Scientist: The target is an FeS cluster biogenesis domain-containing protein from Bacillaceae.

Target sequence: MNIEIKEAAIEQLKKVDYKENEGVRIEAIYVGSCSIYVEHELKIDNKNEDDERFIIDGVPILISRESKKHLPDKVFLNYSDGLGYKLYSDEETLRYNLQLNRVN

Starting minibinder: HMSRAERLREFLRRIINDLQNIQRLFDHALRLARQLQEHPGENAEQTIRAIQELLDAIIETLEDAEEYTREYLAQ

The predicted pose of the binder on its target:
Amino acid sequence: MNIEIKEAAIEQLKKVDYKENEGVRIEAIYVGSCSIYVEHELKIDNKNEDDERFIIDGVPILISRESKKHLPDKVFLNYSDGLGYKLYSDEETLRYNLQLNRVN
Amino acid sequence: HMSRAERLREFLRRIINDLQNIQRLFDHALRLARQLQEHPGENAEQTIRAIQELLDAIIETLEDAEEYTREYLAQ
Repeated sequence: MNIEIKEAAIEQLKKVDYKENEGVRIEAIYVGSCSIYVEHELKIDNKNEDDERFIIDGVPILISRESKKHLPDKVFLNYSDGLGYKLYSDEETLRYNLQLNRVN
Repeated sequence: HMSRAERLREFLRRIINDLQNIQRLFDHALRLARQLQEHPGENAEQTIRAIQELLDAIIETLEDAEEYTREYLAQ
């Protein structure tokens, strides 16, 4: 899996003070019994044993084994004040208007 | 090589995703417009530029969805 975080998003994510076990979780899960609907979230969370951790320009990223199944091999994350966070691939935009929330 | 059923499923996944993104962007732009209407202030130009970004993303998403639909129907 390849993750690219654009400069504007790096600047925004670095405003957070990450604790030792924390990172930015990129979450992708099926919702209900419908296999054609994937929810995306962006949140500050603690690393679990099923997470893969990436360090990208000093930002810790977390992706669970389950989320990895529902993400493209290469994903991009960008940010602007108007749009918030944008998660996308070479082929499509996965989610506009993501907000970064802390769990707990 | 995707089956006919698999191609339909992927098409629907993509179109539903695009429409949901448009709905989120539309709702956000509407909230900003209402907030500015209630509290005009020093940040008005900045808020209008944010609305413009949201509208541009809606237009781009609609155009991508229409093109994808056209490509699917051409098969």

Colleague: All structures and outcomes here are predictions, with no binding measurements behind them.

Scientist: With the starting binder as the reference, what do the replacements R14N, N17Y, Q20W and Q46Y do?

Colleague: They are strongly disfavored by the calculation. In the reference, binder Arg14 lies against target Glu92, binder Asn17 hydrogen-bonds to the target's Thr93 backbone, and binder Gln20 meets target Tyr37. Binder Gln46 has no steady partner. The variant cannot be placed reliably, so crowding by the new rings is only a possibility.

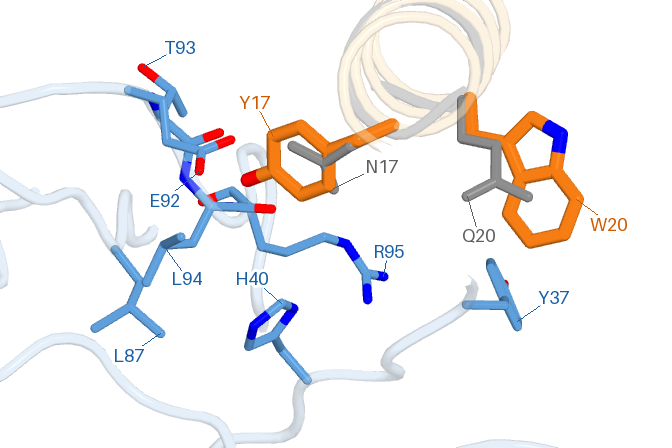
N17Y and Q20W overlaid on the reference pose near target Tyr37 and Thr93, with old side chains gray, new ones orange and target residues blue. Here and below, any dashes link polar atoms that lie close in one sampled model; some don't hold up in repeat predictions, and the text doesn't count them.

Scientist: From the same reference, what about N21I, L25R and L54Y?

Colleague: A large predicted loss. Binder Asn21 hydrogen-bonds to the target's Tyr96 backbone, which an isoleucine side chain cannot do. Binder Leu25 rests on that tyrosine, and binder Leu54 on target Gly82 and Leu83. Added charge and bulk may fit poorly there, but no dependable pose emerges to show it.

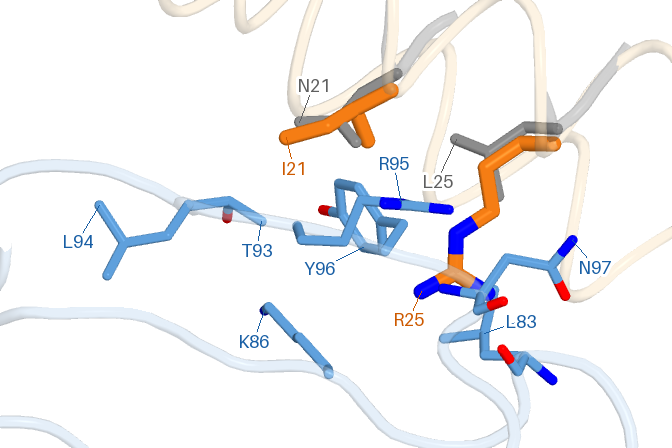
N21I and L25R superimposed on the reference pose beside target Arg95, Tyr96 and Asn97.

Scientist: How does the step with R9I, R13K, N21T and E60M fare?

Colleague: It scores far below the reference, and its placement is uncertain. Binder Arg9 and Glu60 only graze the target, whereas binder Arg13 forms a salt bridge with target Glu92. Lysine keeps that charge with different geometry, and threonine may not reach the backbone that binder Asn21 engages.

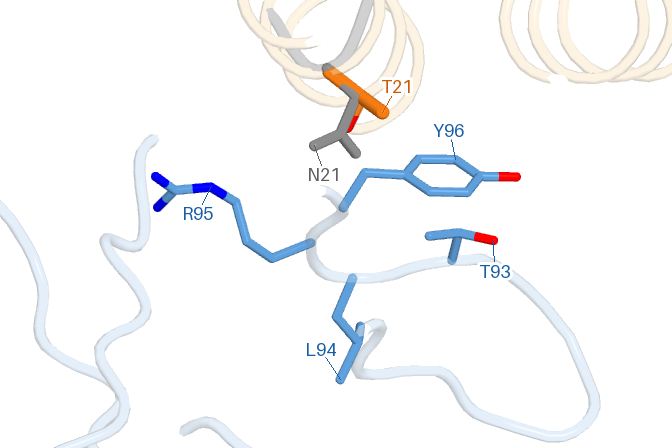
N21T laid onto the reference pose, with target Thr93 through Tyr96.

Scientist: And R13H, L25W, H28S and E53W?

Colleague: These are predicted to be very harmful. Besides altering the salt bridge and the packing on target Tyr96, they replace binder His28 and Glu53, which hydrogen-bond to the target's Asn97 and Ser80 respectively. The tryptophans may be too large, though without a trustworthy complex the cause stays open.

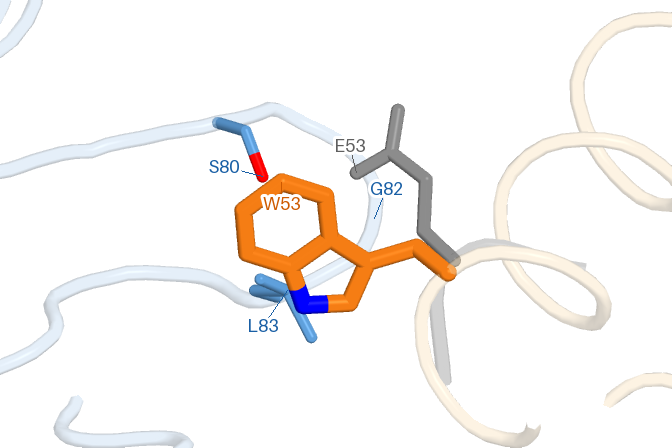
E53W overlaid on the reference pose near target Ser80, Gly82 and Leu83.

Scientist: What happens with Q20M, R24Y, H28N and A50M?

Colleague: A large predicted gain, and this becomes the reference. Binder Met20 keeps the contact with target Tyr37. Binder Arg24 pairs with target Glu39 but sits near the target's positive Arg95; tyrosine gives up the salt bridge, still lies against Arg95 and hydrogen-bonds to Tyr37. Binder Met50 covers target Asp81 and Gly82, where alanine hardly reaches, while binder Asn28 loses histidine's bond to target Asn97. Less repulsion and more packing plausibly help, but no replacement is isolated.

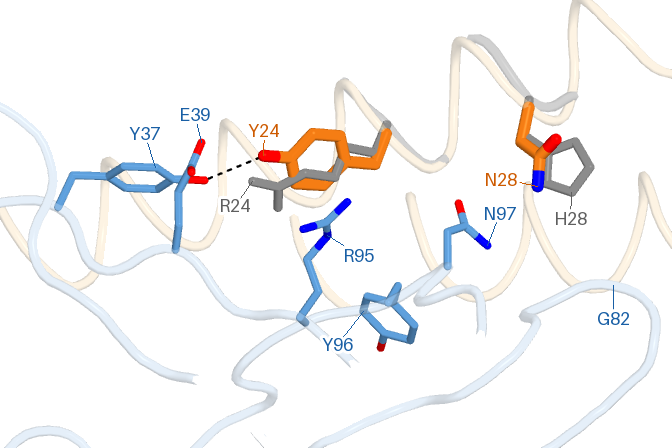
R24Y and H28N with target Tyr37, Glu39, Arg95 and Asn97.

Scientist: On that reference, what does Q52I do?

Colleague: It scores below the reference and is dropped. Neither side chain at this position on the binder's second helix holds a steady target contact, so the contacts don't explain the result.

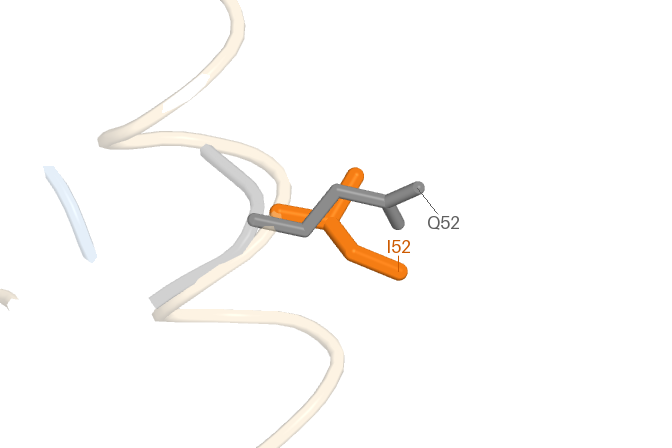
Q52I, with no target residue near enough to draw.

Scientist: What about R9V, R13L, L25V and A57F?

Colleague: The calculation strongly disfavors them and finds no reliable pose. Leucine cannot reproduce the salt bridge from binder Arg13 to target Glu92. Binder Leu25 and Ala57 both touch target Tyr96, so shrinking one and enlarging the other may spoil the fit around that ring.

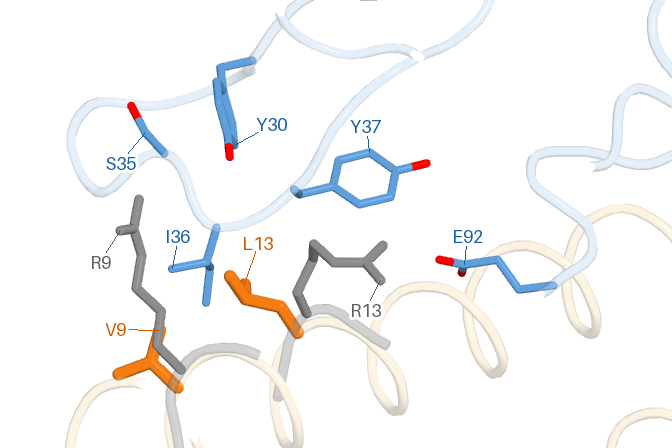
R13L and R9V placed on the reference pose near target Ile36, Tyr37 and Glu92.

Scientist: How do M20W, N21D and N28Y compare?

Colleague: They score far below the reference, with no clear docking arrangement. Aspartate lacks the hydrogen-bond donor of binder Asn21 and would bring a charge near the target's Tyr96 backbone. The new rings, near target Tyr37 and Asn97, could also contribute.

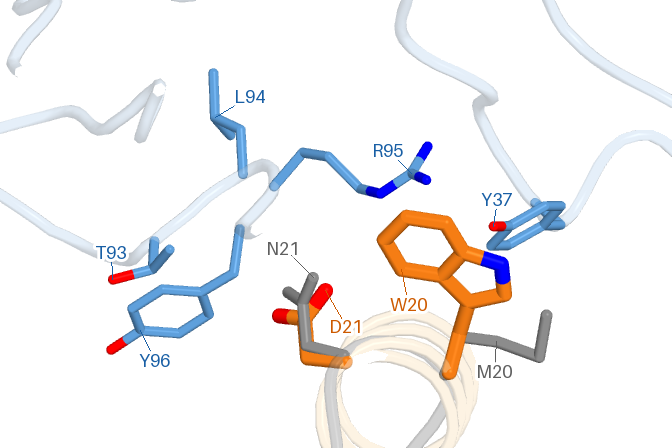
N21D and M20W superimposed on the reference pose, with target Tyr37, Arg95 and Tyr96.

Scientist: What comes of R14N, E53H and L54V?

Colleague: A large predicted loss. In the reference, binder Arg14 bonds to the target's Glu91 backbone, binder Glu53 bonds to target Ser80 and the Gly82 backbone, and binder Leu54 sits against target Gly82 and Leu83. The replacements may not reach these partners, although the variant's geometry is too uncertain to tell.

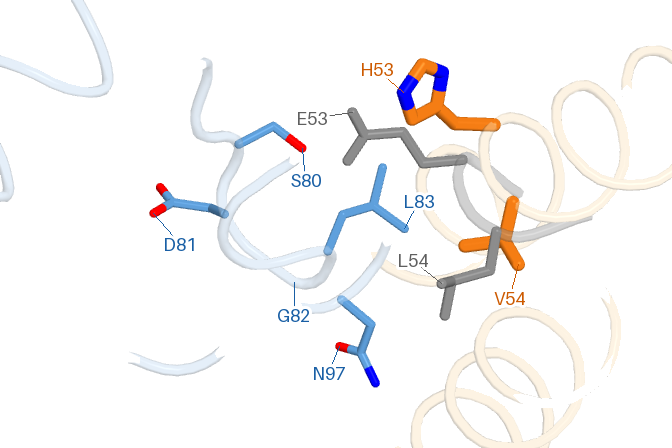
E53H and L54V near target Ser80, Gly82 and Leu83.

Scientist: And the step combining N21G, E53L and A57S?

Colleague: It is predicted to be very harmful. The hydrogen-bonding groups of binder Asn21 and Glu53 disappear, and the small nonpolar contact from binder Ala57 to target Tyr96 turns polar. Glycine may also loosen the helix. No convincing complex is available to separate these effects.

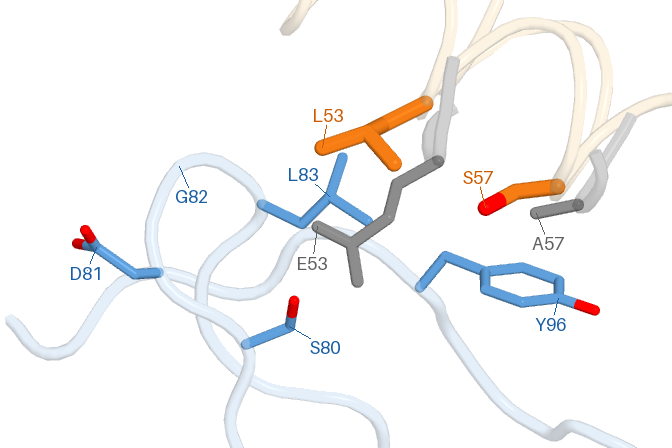
E53L and A57S with target Ser80, Leu83 and Tyr96.

Scientist: Where do M20V, L25I, N28M and L54F land?

Colleague: They score far below the reference, leaving the binding mode unresolved. Binder Met20 and Leu25 lie against the target's Tyr37 and Tyr96. Valine and isoleucine branch near the backbone and may pack differently, while phenylalanine could crowd target Gly82.

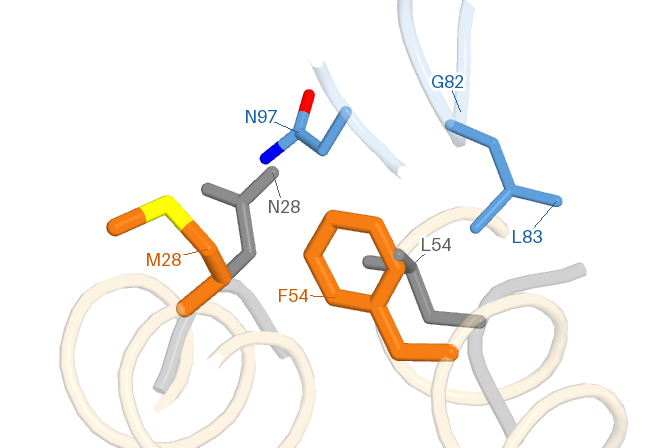
L54F and N28M beside target Gly82, Leu83 and Asn97.

Scientist: What about N28S, L54N and E60Q?

Colleague: This set is favored by the calculation and becomes the reference. Binder Asn54 trades leucine's packing for hydrogen bonds to the target's Gly82 backbone and Asn97. Glycine leaves its backbone accessible, which may suit a small amide. Binder Ser28 only brushes those residues, and binder Gln60 has no steady contact. Elsewhere, the binder's Arg9 and Ile16 gain packing on target Ile36 and Tyr37 respectively. This step alone cannot assign the credit.

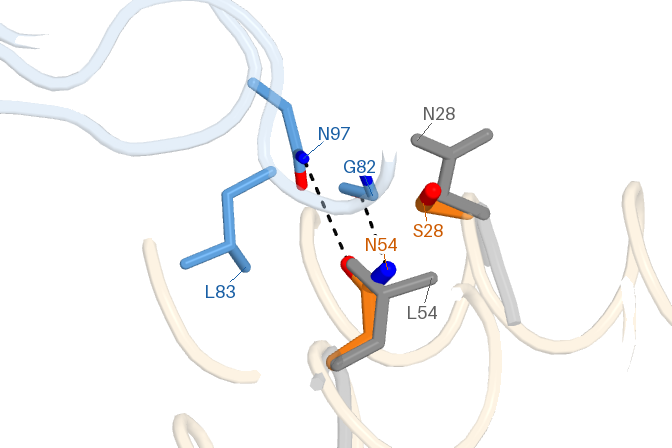
L54N and N28S with target Gly82, Leu83 and Asn97.

Scientist: What does R13F do by itself?

Colleague: It is a predicted loss, so arginine stays. The ring nestles among the target's Tyr30, Ile36, Tyr37 and Val38, but gives up the salt bridge to target Glu92. Binder Arg14 takes over that pairing, while binder Arg9 loses its contact with target Ile36. The added packing apparently doesn't repay what is lost.

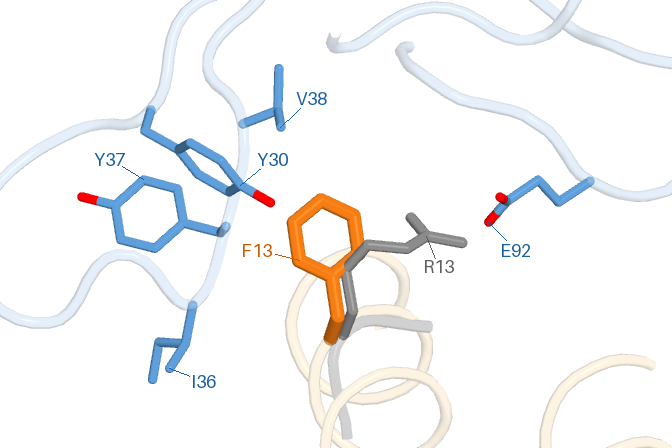
R13F among target Tyr30, Ile36, Tyr37, Val38 and Glu92.

Scientist: And S28N?

Colleague: That is predicted to be helpful and is carried into the reference. Where serine scarcely touches, binder Asn28 hydrogen-bonds to the target's Gly82 backbone and rests against target Asn97. The same asparagine makes little contact in the earlier reference carrying Leu54, so its value may depend on its neighbors.

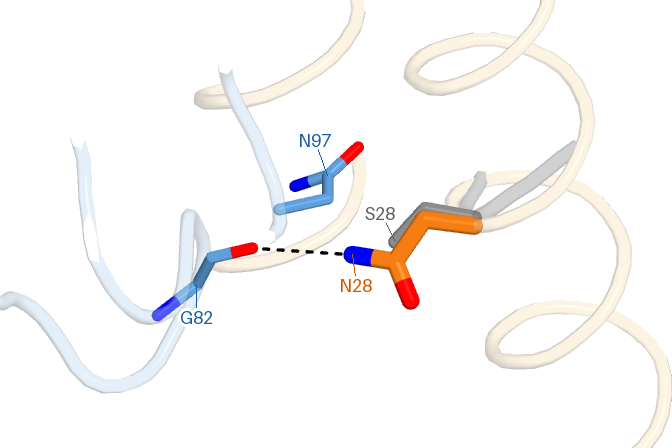
S28N beside target Gly82 and Asn97.

Scientist: How does M20F fare?

Colleague: It is predicted to be harmless, scoring about level with the reference, which keeps methionine. Both side chains lie against target Tyr37, suggesting that either a flexible nonpolar chain or a phenyl ring can cover it.

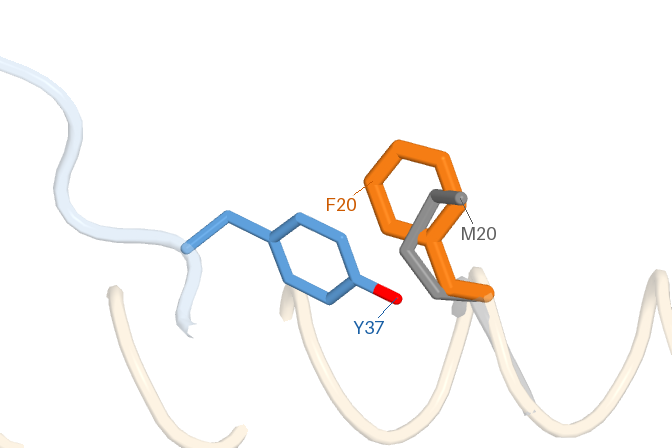
M20F next to target Tyr37.

Scientist: What happens with L8I, M20D and N54L?

Colleague: They are strongly disfavored. Binder position 8 has no steady target contact either way. Binder Asp20, short and charged, hardly reaches target Tyr37, and binder Leu54 touches target Gly82 without asparagine's hydrogen bonds. The binder's Ile16, Asn17 and Asn21 also lose contacts, and its Asp18 comes near the like-charged target Glu92, so the disturbance seems to spread.

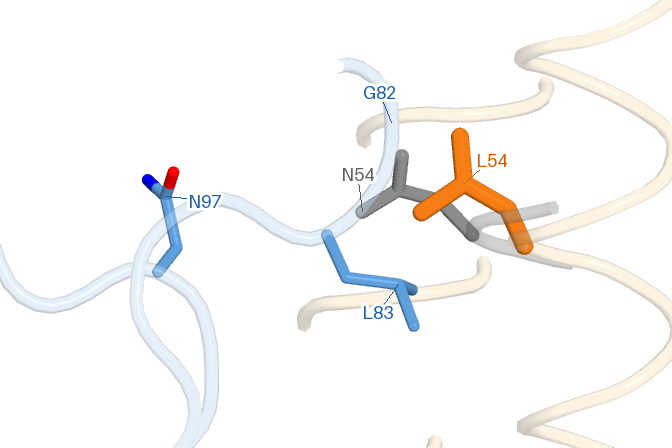
N54L near target Gly82, Leu83 and Asn97.

Scientist: What about R14N alone?

Colleague: A large predicted loss. Binder Arg14 bonds to the target's Glu91 backbone and lies along Glu92, which asparagine only skims. The binder's Asn17 and Asn21 also lose backbone bonds to target Leu94 and Thr93 respectively. Arginine's reach probably helps seat the helix on this loop, which may partly explain the earlier steps containing R14N.

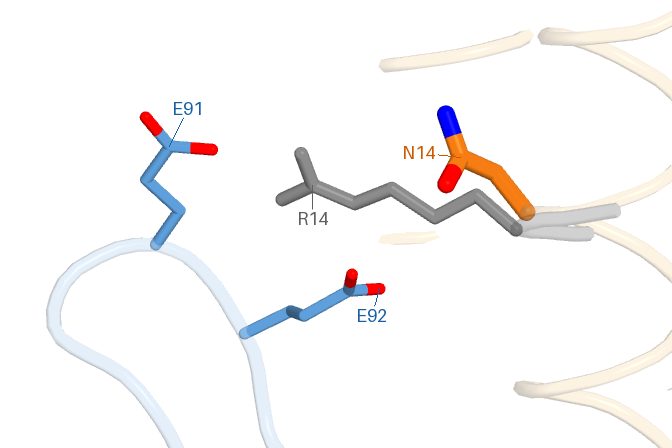
R14N with target Glu91 and Glu92.

Scientist: And T47K?

Colleague: It scores about the same as the reference and isn't kept. Neither threonine nor lysine engages the target steadily from here, consistent with a neutral result.

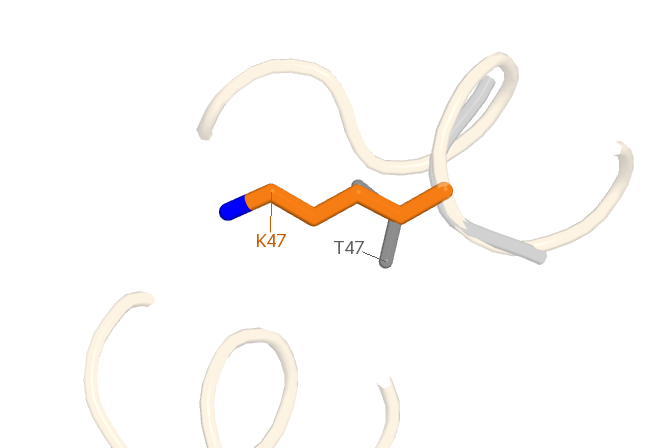
T47K, with no target residue within drawing range.

Scientist: What does N54L do alone?

Colleague: The calculation disfavors it. Leucine packs against target Gly82 and Leu83, but the hydrogen bonds from binder Asn54 vanish. Binder Asn28 switches its bond from target Gly82 to Asn97, and binder Glu53 gains one to target Gly82, apparently without compensating. This supports asparagine at 54. The loss is smaller than with L8I and M20D included, suggesting that at least one of those adds harm.

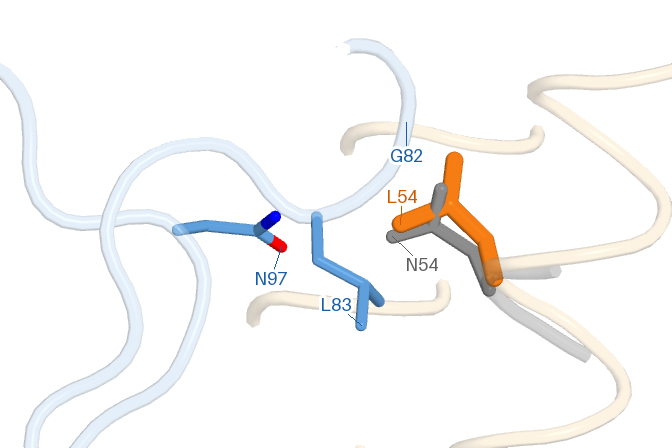
N54L with target Gly82, Leu83 and Asn97.

Scientist: Which design comes out best overall?

Colleague: The current reference, which carries Q20M, R24Y, H28N, A50M, L54N and E60Q. It scores far above the start, and its interface is predicted with confidence.

Final sequence: HMSRAERLREFLRRIINDLMNIQYLFDNALRLARQLQEHPGENAEQTIRMIQENLDAIIQTLEDAEEYTREYLAQ

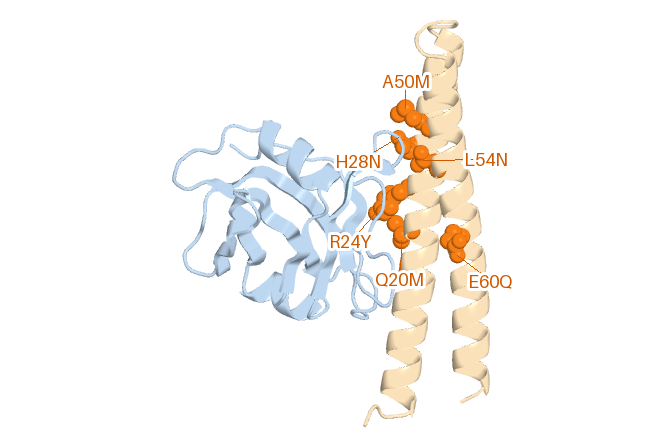
The whole final complex, with the target pale blue, the binder pale orange and side chains that differ from the start as orange spheres.

Scientist: What does this target want from a binder?

Colleague: The predictions favor polar side chains that reach the backbone of its loops. On the binder's first helix, Arg14, Asn17 and Asn21 bond along the target's Glu91 to Tyr96 stretch, while binder Arg13 pairs with target Glu92. Binder Asn28 and Asn54 bring small amides to target Gly82 and Asn97, and binder Glu53 bonds to target Ser80. Single replacements support the choices at 13, 14, 28 and 54; the others rest on contacts and combined steps.

Around these bonds, the predictions favor fitted packing: methionine or phenylalanine at binder position 20 for target Tyr37, and, on less direct evidence, binder Tyr24 against target Arg95, binder Met50 over target Asp81 and Gly82, and binder Leu25 and Ala57 around target Tyr96.

They disfavor shortening binder Arg14 to asparagine, or trading the polar contacts at 13 and 54 for nonpolar packing. Aspartate at binder position 20, any of the tried replacements at 21 or 53, and bulky rings at 25 or 57 also look risky, though each appears only alongside other replacements.